Engineer: The target is CheC from Marinitoga, a putative inhibitor of MCP methylation, or possibly one domain of it: MNVKVINSILDAFSKTFKMATNDMDIAIQKPVVDKGEGRSYEVVVTIGFIGDLHGNIHIGLSEESARAVVSKMMMGMPVEKLDEMSLSALGELGNMISGAIAVNLEQLGYKINITPPSIMHGNNIIFIKDGVSLRFPLTIEGKYSEEFFVVLKSAI

The starting design is a 69-residue minibinder: MTLKKFLGEVNNKLFFVKEDEDGEEAYAYADLDPEESDSIDVDPNELTLDEYEVASEHPGFEEYEKRVN

Modelled complex:
Amino acid sequence: MNVKVINSILDAFSKTFKMATNDMDIAIQKPVVDKGEGRSYEVVVTIGFIGDLHGNIHIGLSEESARAVVSKMMMGMPVEKLDEMSLSALGELGNMISGAIAVNLEQLGYKINITPPSIMHGNNIIFIKDGVSLRFPLTIEGKYSEEFFVVLKSAI
Amino acid sequence: MTLKKFLGEVNNKLFFVKEDEDGEEAYAYADLDPEESDSIDVDPNELTLDEYEVASEHPGFEEYEKRVN
């Protein structure tokens, strides 16, 4: 388990999320080793990286929390459903997080390529984790319970 | 609570630094495989040597140790 890599990813995520959502209150909870239990989401943002490190970041959101996040990105404009503009905003958030992760990992000396984020929107989305997975429960604005995953296949 | 830093795994525990509602940093651990287990705040006097080494690598541990003793 590479602690410096994990903390760099968490730092990039936390700072970028707050910045993009105009300082939305986010609390990352205690870590859990994910054993591949089937958990489902309505929105999944996925960021991949390959090179000196190989892995993924996943952000699992409910429909309601995704709408709240998009609303905050849009300066508080109401979001009644996740339309194309909303999904584009989530993609932009993913791009910002990707860029911040790349910077932090390069400062640690890792040569990596970050994939463009993918956004999935639907019902009961389940994703398969290939590698060591840490799950960090999130509370957003003290009321939405969402999840952040760090999946690492290899440190070398 | 807000996770500030992941410290790693030792003795089937995941160690981390958290920030409570008052902005105070606390050292804590959780079971490696918790379903509903809560985190437990670190008592520095109850850590094994290996656990102490993990916690003390983070710069804030000395301050925490003074505060809780």

How does it sit?

Analyst: All the structures and outcomes here are model predictions, and none is an experimental measurement. On the binder's first strand, Leu3 pairs backbones with target Ile28, and Phe6 lies among target Met1, Val3, Ile6, Pro31 and Leu134. On its second strand, Leu14 and Phe16 cover the target loop from Lys30 to Val33.

Engineer: What does P34S, in a binder loop, do?

Analyst: Computed binding goes up, and the mutation is kept. The proline only grazes target Val32, and the serine only grazes target Lys30. Elsewhere, binder Thr2 and Glu35 gain hydrogen bonds to target Ile28 and Lys30, and Glu35 forms a salt bridge with target Arg39, though binder Met1 loses its bond to target Gln29. Removing the rigid proline may let the loop settle differently.

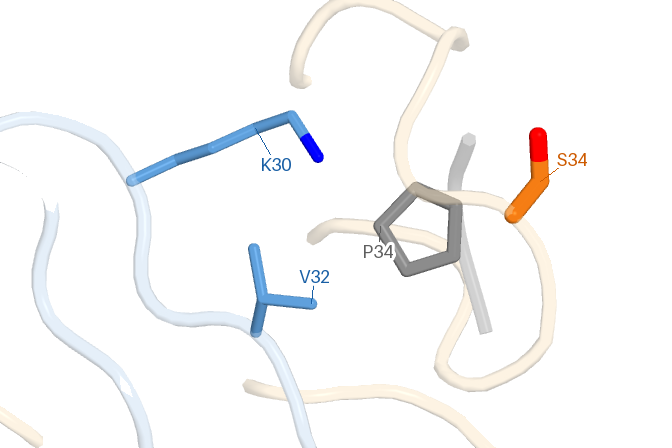
P34S beside target Lys30 and Val32, with the old side chain gray, the new one orange and target residues blue. Here and below, any dashes link polar atoms that lie close in one sampled model; the description keeps to bonds found in a majority of the models.

Engineer: And K18Y on the second strand?

Analyst: It is a far better predicted binder and becomes the best design so far. The lysine has no lasting contact, whereas the tyrosine rests against target Lys30, plausibly suiting its long hydrocarbon stem without bringing a like charge. The pose also shifts: binder Met1 bonds to target Gln29 and Lys30, and binder Phe6 reaches target Leu10, while binder Thr2 and Lys5 give up contacts.

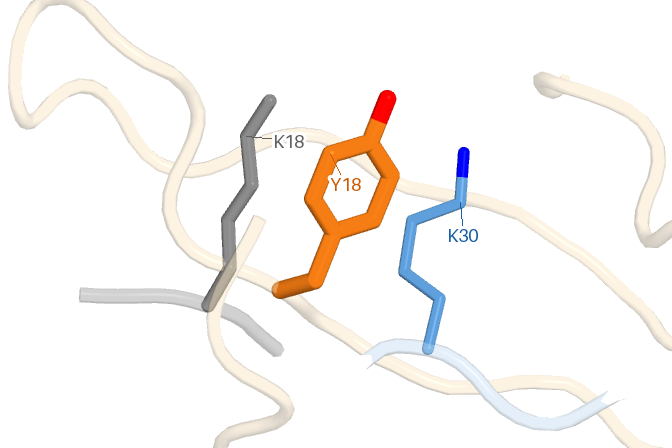
K18Y with target Lys30.

Engineer: With both mutations in place, how does E9I on the first strand fare?

Analyst: It underperforms in silico. Glu9 lies against target Met1 and hydrogen-bonds to its backbone. Isoleucine touches target Met1 and Val3 but cannot make that bond, and binder Ser34 loses one to target Lys35. Extra nonpolar contact apparently does not repay the losses.

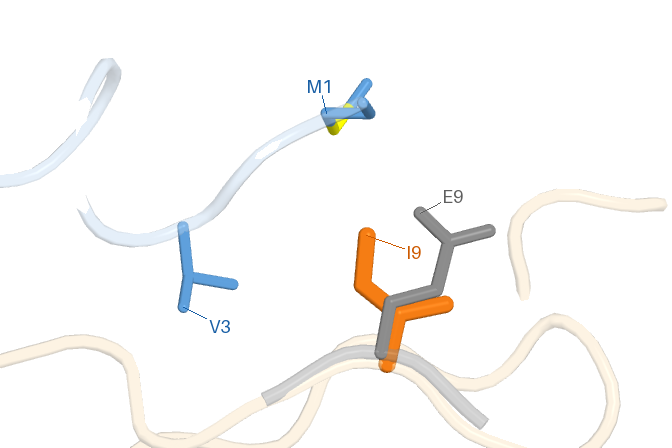
E9I with target Met1 and Val3.

Engineer: What about L3V, earlier on that strand?

Analyst: Computed binding is about level, so Leu3 stays. Both residues pair backbones with target Ile28. The shorter valine leaves target Ile28 and Phe136 to lean on Lys30. Binder Met1 loses its hydrogen bonds, perhaps offset by a bond from binder Ser39 to target Pro31 and a salt bridge from binder Asp41 to target Lys30.

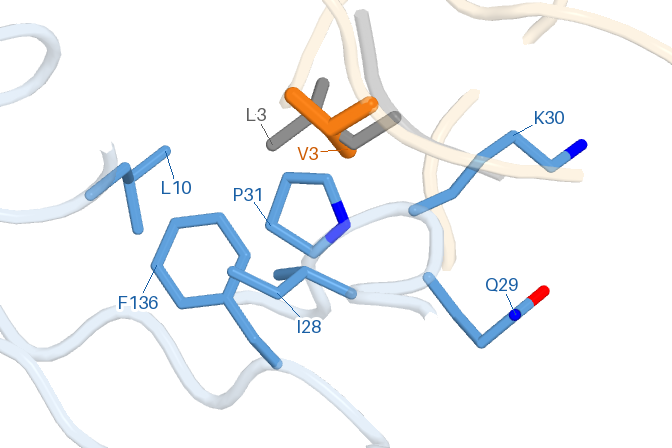
L3V among target Ile28, Lys30, Pro31 and Phe136.

Engineer: How does the loop mutation S37L compare?

Analyst: It is predicted to destabilize the complex greatly. In the best design so far, Ser37 holds the backbone of target Val33 through both its own backbone and its hydroxyl. Leucine keeps only the backbone pairing, which suggests that the small polar side chain is an important fastening.

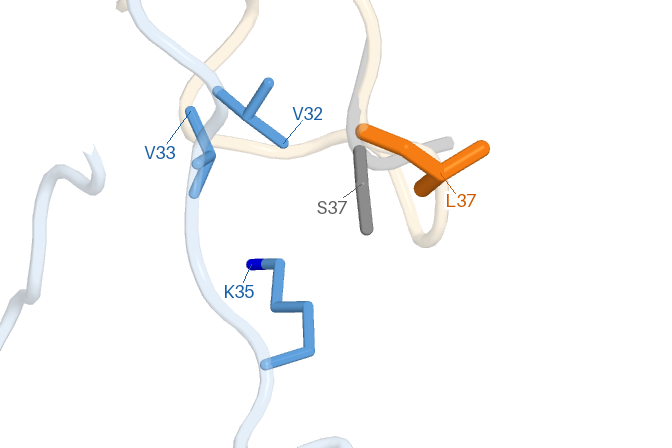
S37L near target Val32, Val33 and Lys35.

Engineer: What happens with F6Y on the first strand?

Analyst: Computed binding drops sharply. Phe6 nestles among target Val3, Ile6, Leu10, Pro31, Leu134 and Phe136. Tyrosine keeps Val3 and Ile6 but leaves the others, hydrogen-bonding to the backbone of target Met1. Its hydroxyl probably fits poorly in the greasy pocket and draws the ring toward a polar partner.

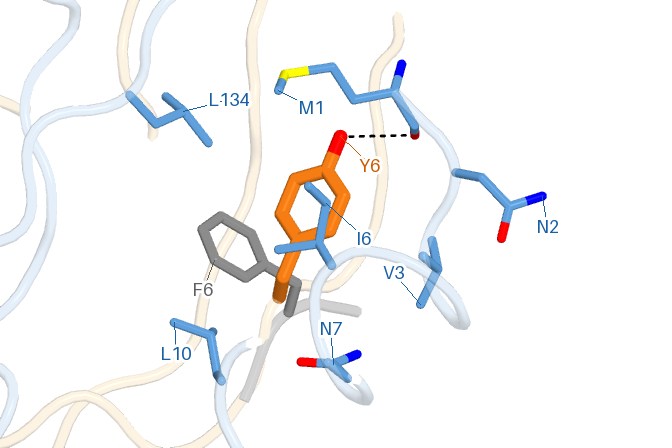
F6Y with target Met1, Val3, Ile6, Leu10 and Leu134.

Engineer: And L14Y on the second strand?

Analyst: The prediction hardly moves, and leucine is retained. Leu14 by now lies against target Met1 and Leu134. Tyrosine contacts target Met1, Val3 and Ile6 and bonds to the Met1 backbone, but binder Glu9 loses its own hold there. It looks like an even exchange.

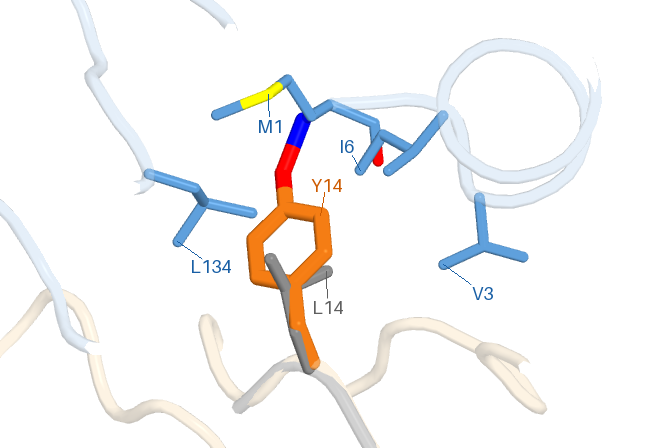
L14Y beside target Met1, Val3, Ile6 and Leu134.

Engineer: What does Y18L do on the same strand?

Analyst: It makes a poorer predicted binder. Leucine still meets target Lys30, but binder Met1 loses its contact with that residue and its hydrogen bonds to target Gln29 and Lys30. The broad aromatic ring may help hold an arrangement in which the binder's N-terminus can dock.

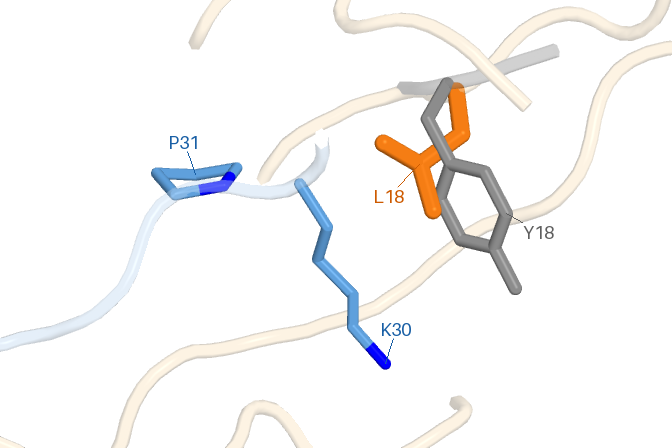
Y18L with target Lys30 and Pro31.

Engineer: How about F16E, two residues away?

Analyst: Computed binding goes down. Phe16 covers target Lys30 and Pro31, while glutamate keeps only Pro31 and forms no salt bridge with the lysine. Binder Ser39 and Asp41 gain polar contacts, but the ring's nonpolar surface seems to be worth more.

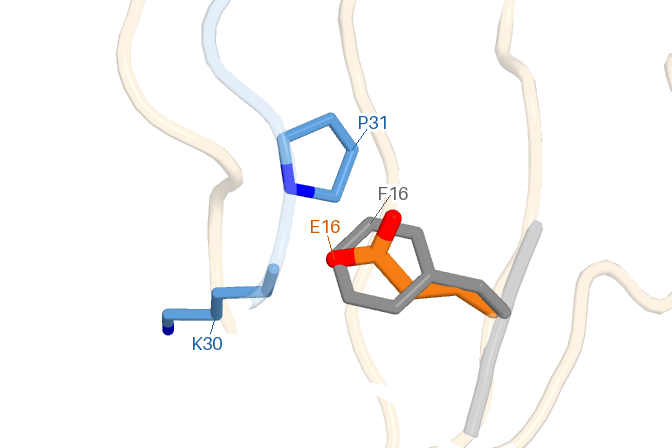
F16E next to target Lys30 and Pro31.

Engineer: What comes of L32R, in a binder loop?

Analyst: This design underperforms badly in silico. Leucine only brushes target Val33, Lys35 and Val132, and arginine does likewise, adding a faint touch on target Met1. The contacts don't explain the drop, although a positive charge near target Lys35 could contribute.

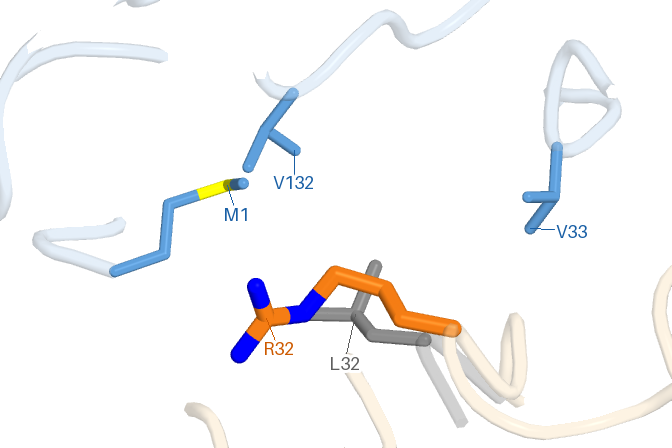
L32R with target Met1, Val33 and Val132.

Engineer: And A30H on the third strand?

Analyst: It is predicted to destabilize the complex. Ala30 scarcely reaches target Val33, whereas histidine lies along target Pro31, Val32 and Val33 and bonds to the Pro31 backbone. Those gains don't account for the result; partly burying a polar ring may cost more than they return.

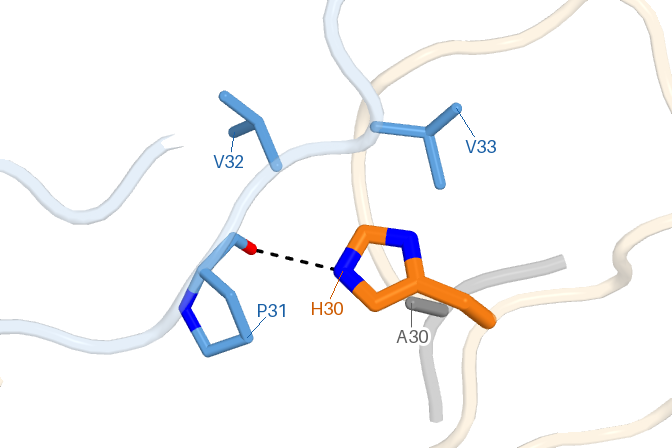
A30H alongside target Pro31, Val32 and Val33.

Engineer: What about A30L at the same position?

Analyst: It outperforms the best design so far in silico and is carried forward. Leucine spans target Pro31, Val32 and Val33, where alanine falls short, and binder Leu3 also gains contact with Pro31. Since histidine reaches the same residues, the benefit probably comes from covering this hydrophobic patch with a nonpolar side chain.

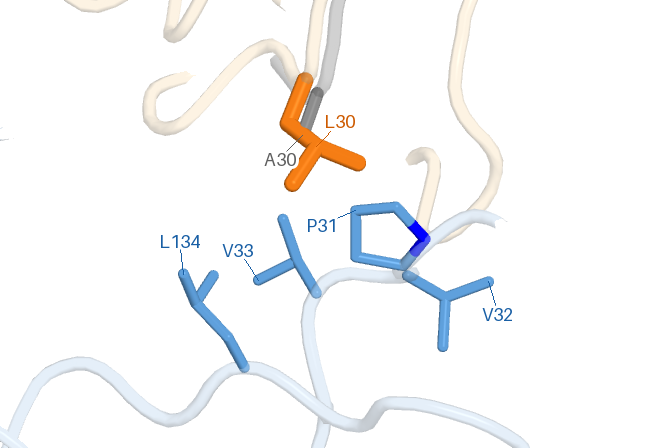
A30L alongside target Pro31, Val32, Val33 and Leu134.

Engineer: With binder Leu30 present, how does F6Y fare?

Analyst: It is again a far poorer predicted binder. Tyrosine bonds to the backbone of target Met1 and gives up phenylalanine's contacts with target Leu10, Pro31 and Phe136. Binder Glu9 also stops resting on target Met1. The pocket appears to disfavor the hydroxyl in either background.

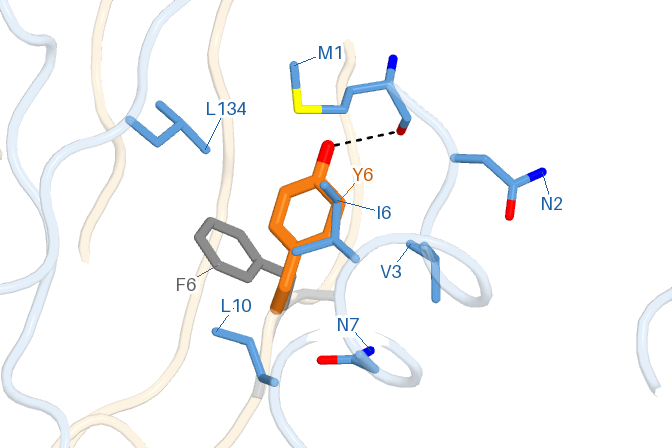
F6Y amid target Met1, Val3, Ile6, Asn7 and Leu10.

Engineer: What does the neighboring mutation K5Y do?

Analyst: Computed binding is essentially unchanged, so Lys5 stays. Both side chains merely skim target Asn7, leaving the ring little to cover. A salt bridge appears between binder Asp41 and target Lys30 without an evident benefit.

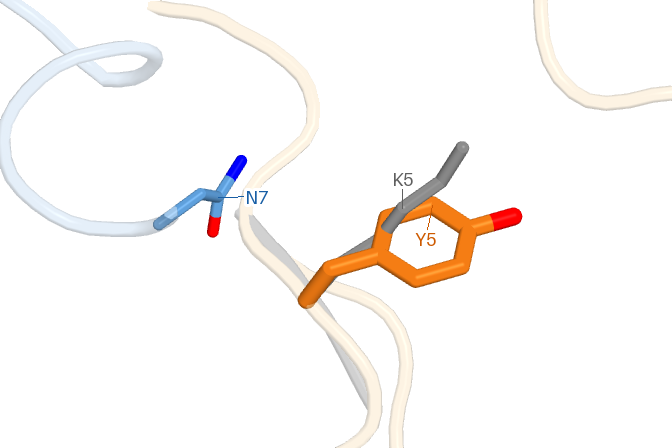
K5Y near target Asn7.

Engineer: And T2I, where the first strand begins?

Analyst: It performs about equally in silico and is not adopted. Threonine sits at the fringe of target Ala27, Ile28 and Gln29, while isoleucine settles against Ala27. Covering so small a side chain presumably adds little.

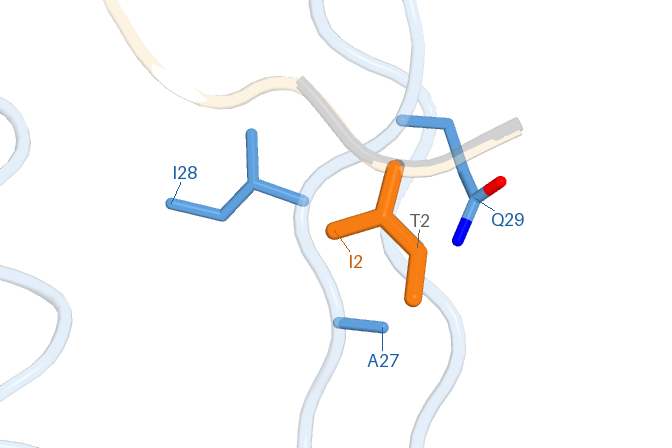
T2I with target Ala27, Ile28 and Gln29.

Engineer: How does F6W compare?

Analyst: Computed binding falls steeply. Tryptophan touches much of the same pocket, plus target Asn7 and Leu134, but loses target Leu10 and the hydrogen bond from its own backbone to Asn7. Binder Phe16 also comes off target Lys30. The larger ring may be too bulky to seat as phenylalanine does.

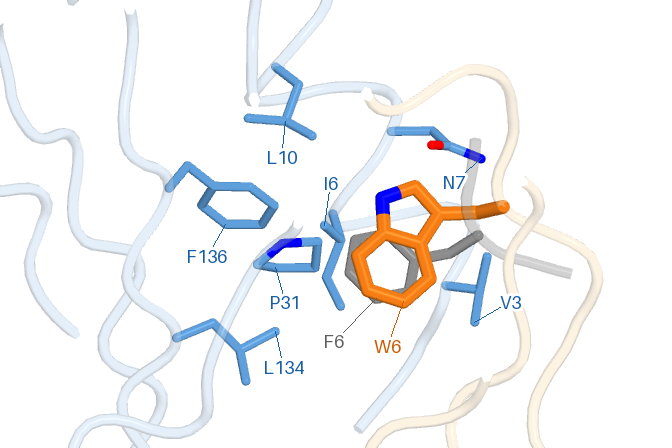
F6W among target Val3, Ile6, Asn7, Leu10, Pro31, Leu134 and Phe136.

Engineer: What about K5R on the first strand?

Analyst: The predicted stability of the complex stays about the same, and lysine remains. Arginine keeps the charge and, like lysine, makes only glancing contact with target Asn7. Together with the tyrosine result, that suggests a position peripheral to the interface.

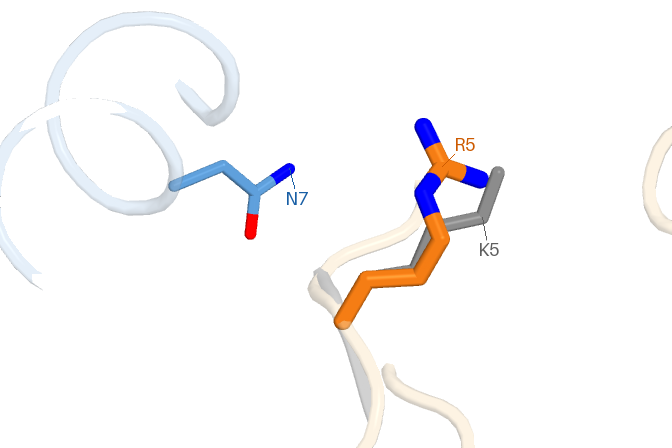
K5R near target Asn7.

Engineer: Which design is best overall?

Analyst: K18Y/A30L/P34S, a far better predicted binder than the start, with a confidently modelled interface. Its sequence is: MTLKKFLGEVNNKLFFVYEDEDGEEAYAYLDLDSEESDSIDVDPNELTLDEYEVASEHPGFEEYEKRVN

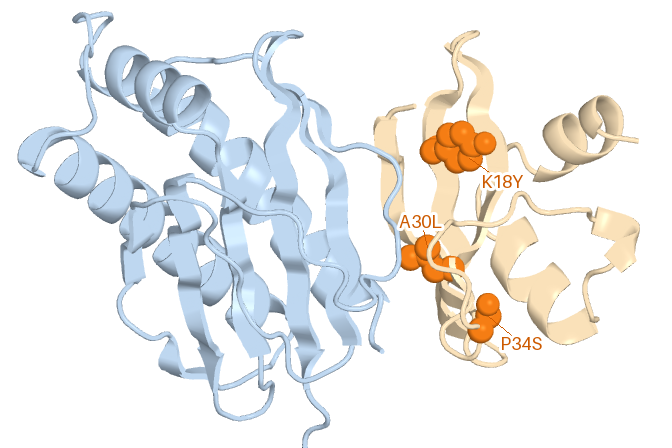
The whole final complex, with the target pale blue, the binder pale orange and the K18Y/A30L/P34S side chains as orange spheres.

Engineer: What does this target want from a binder?

Analyst: The predictions favor well-fitted hydrophobic side chains at two adjoining sites. The pocket formed by target Val3, Ile6, Leu10, Pro31 and Phe136 prefers phenylalanine at binder position 6. The target loop from Lys30 to Val33 prefers aromatic rings at binder positions 16 and 18, against its lysine, and leucine at binder position 30, across its proline and valines.

Around these, they favor hydrogen bonds to the target's backbone: binder Met1 and Leu3 pair with target Lys30 and Ile28, binder Glu9 holds target Met1, and binder Ser37 holds target Val33. Serine is also preferred to proline at binder position 34, while binder positions 2, 3, 5 and 14 tolerate the substitutions tried.

In the binder, the predictions argue against a hydroxyl or a larger ring at position 6, hydrophobic replacements for Glu9 or Ser37, glutamate at 16, lysine or leucine at 18, histidine at 30 and arginine at 32. Added contact seems to help only when its chemistry suits the surface and the main anchors stay in place.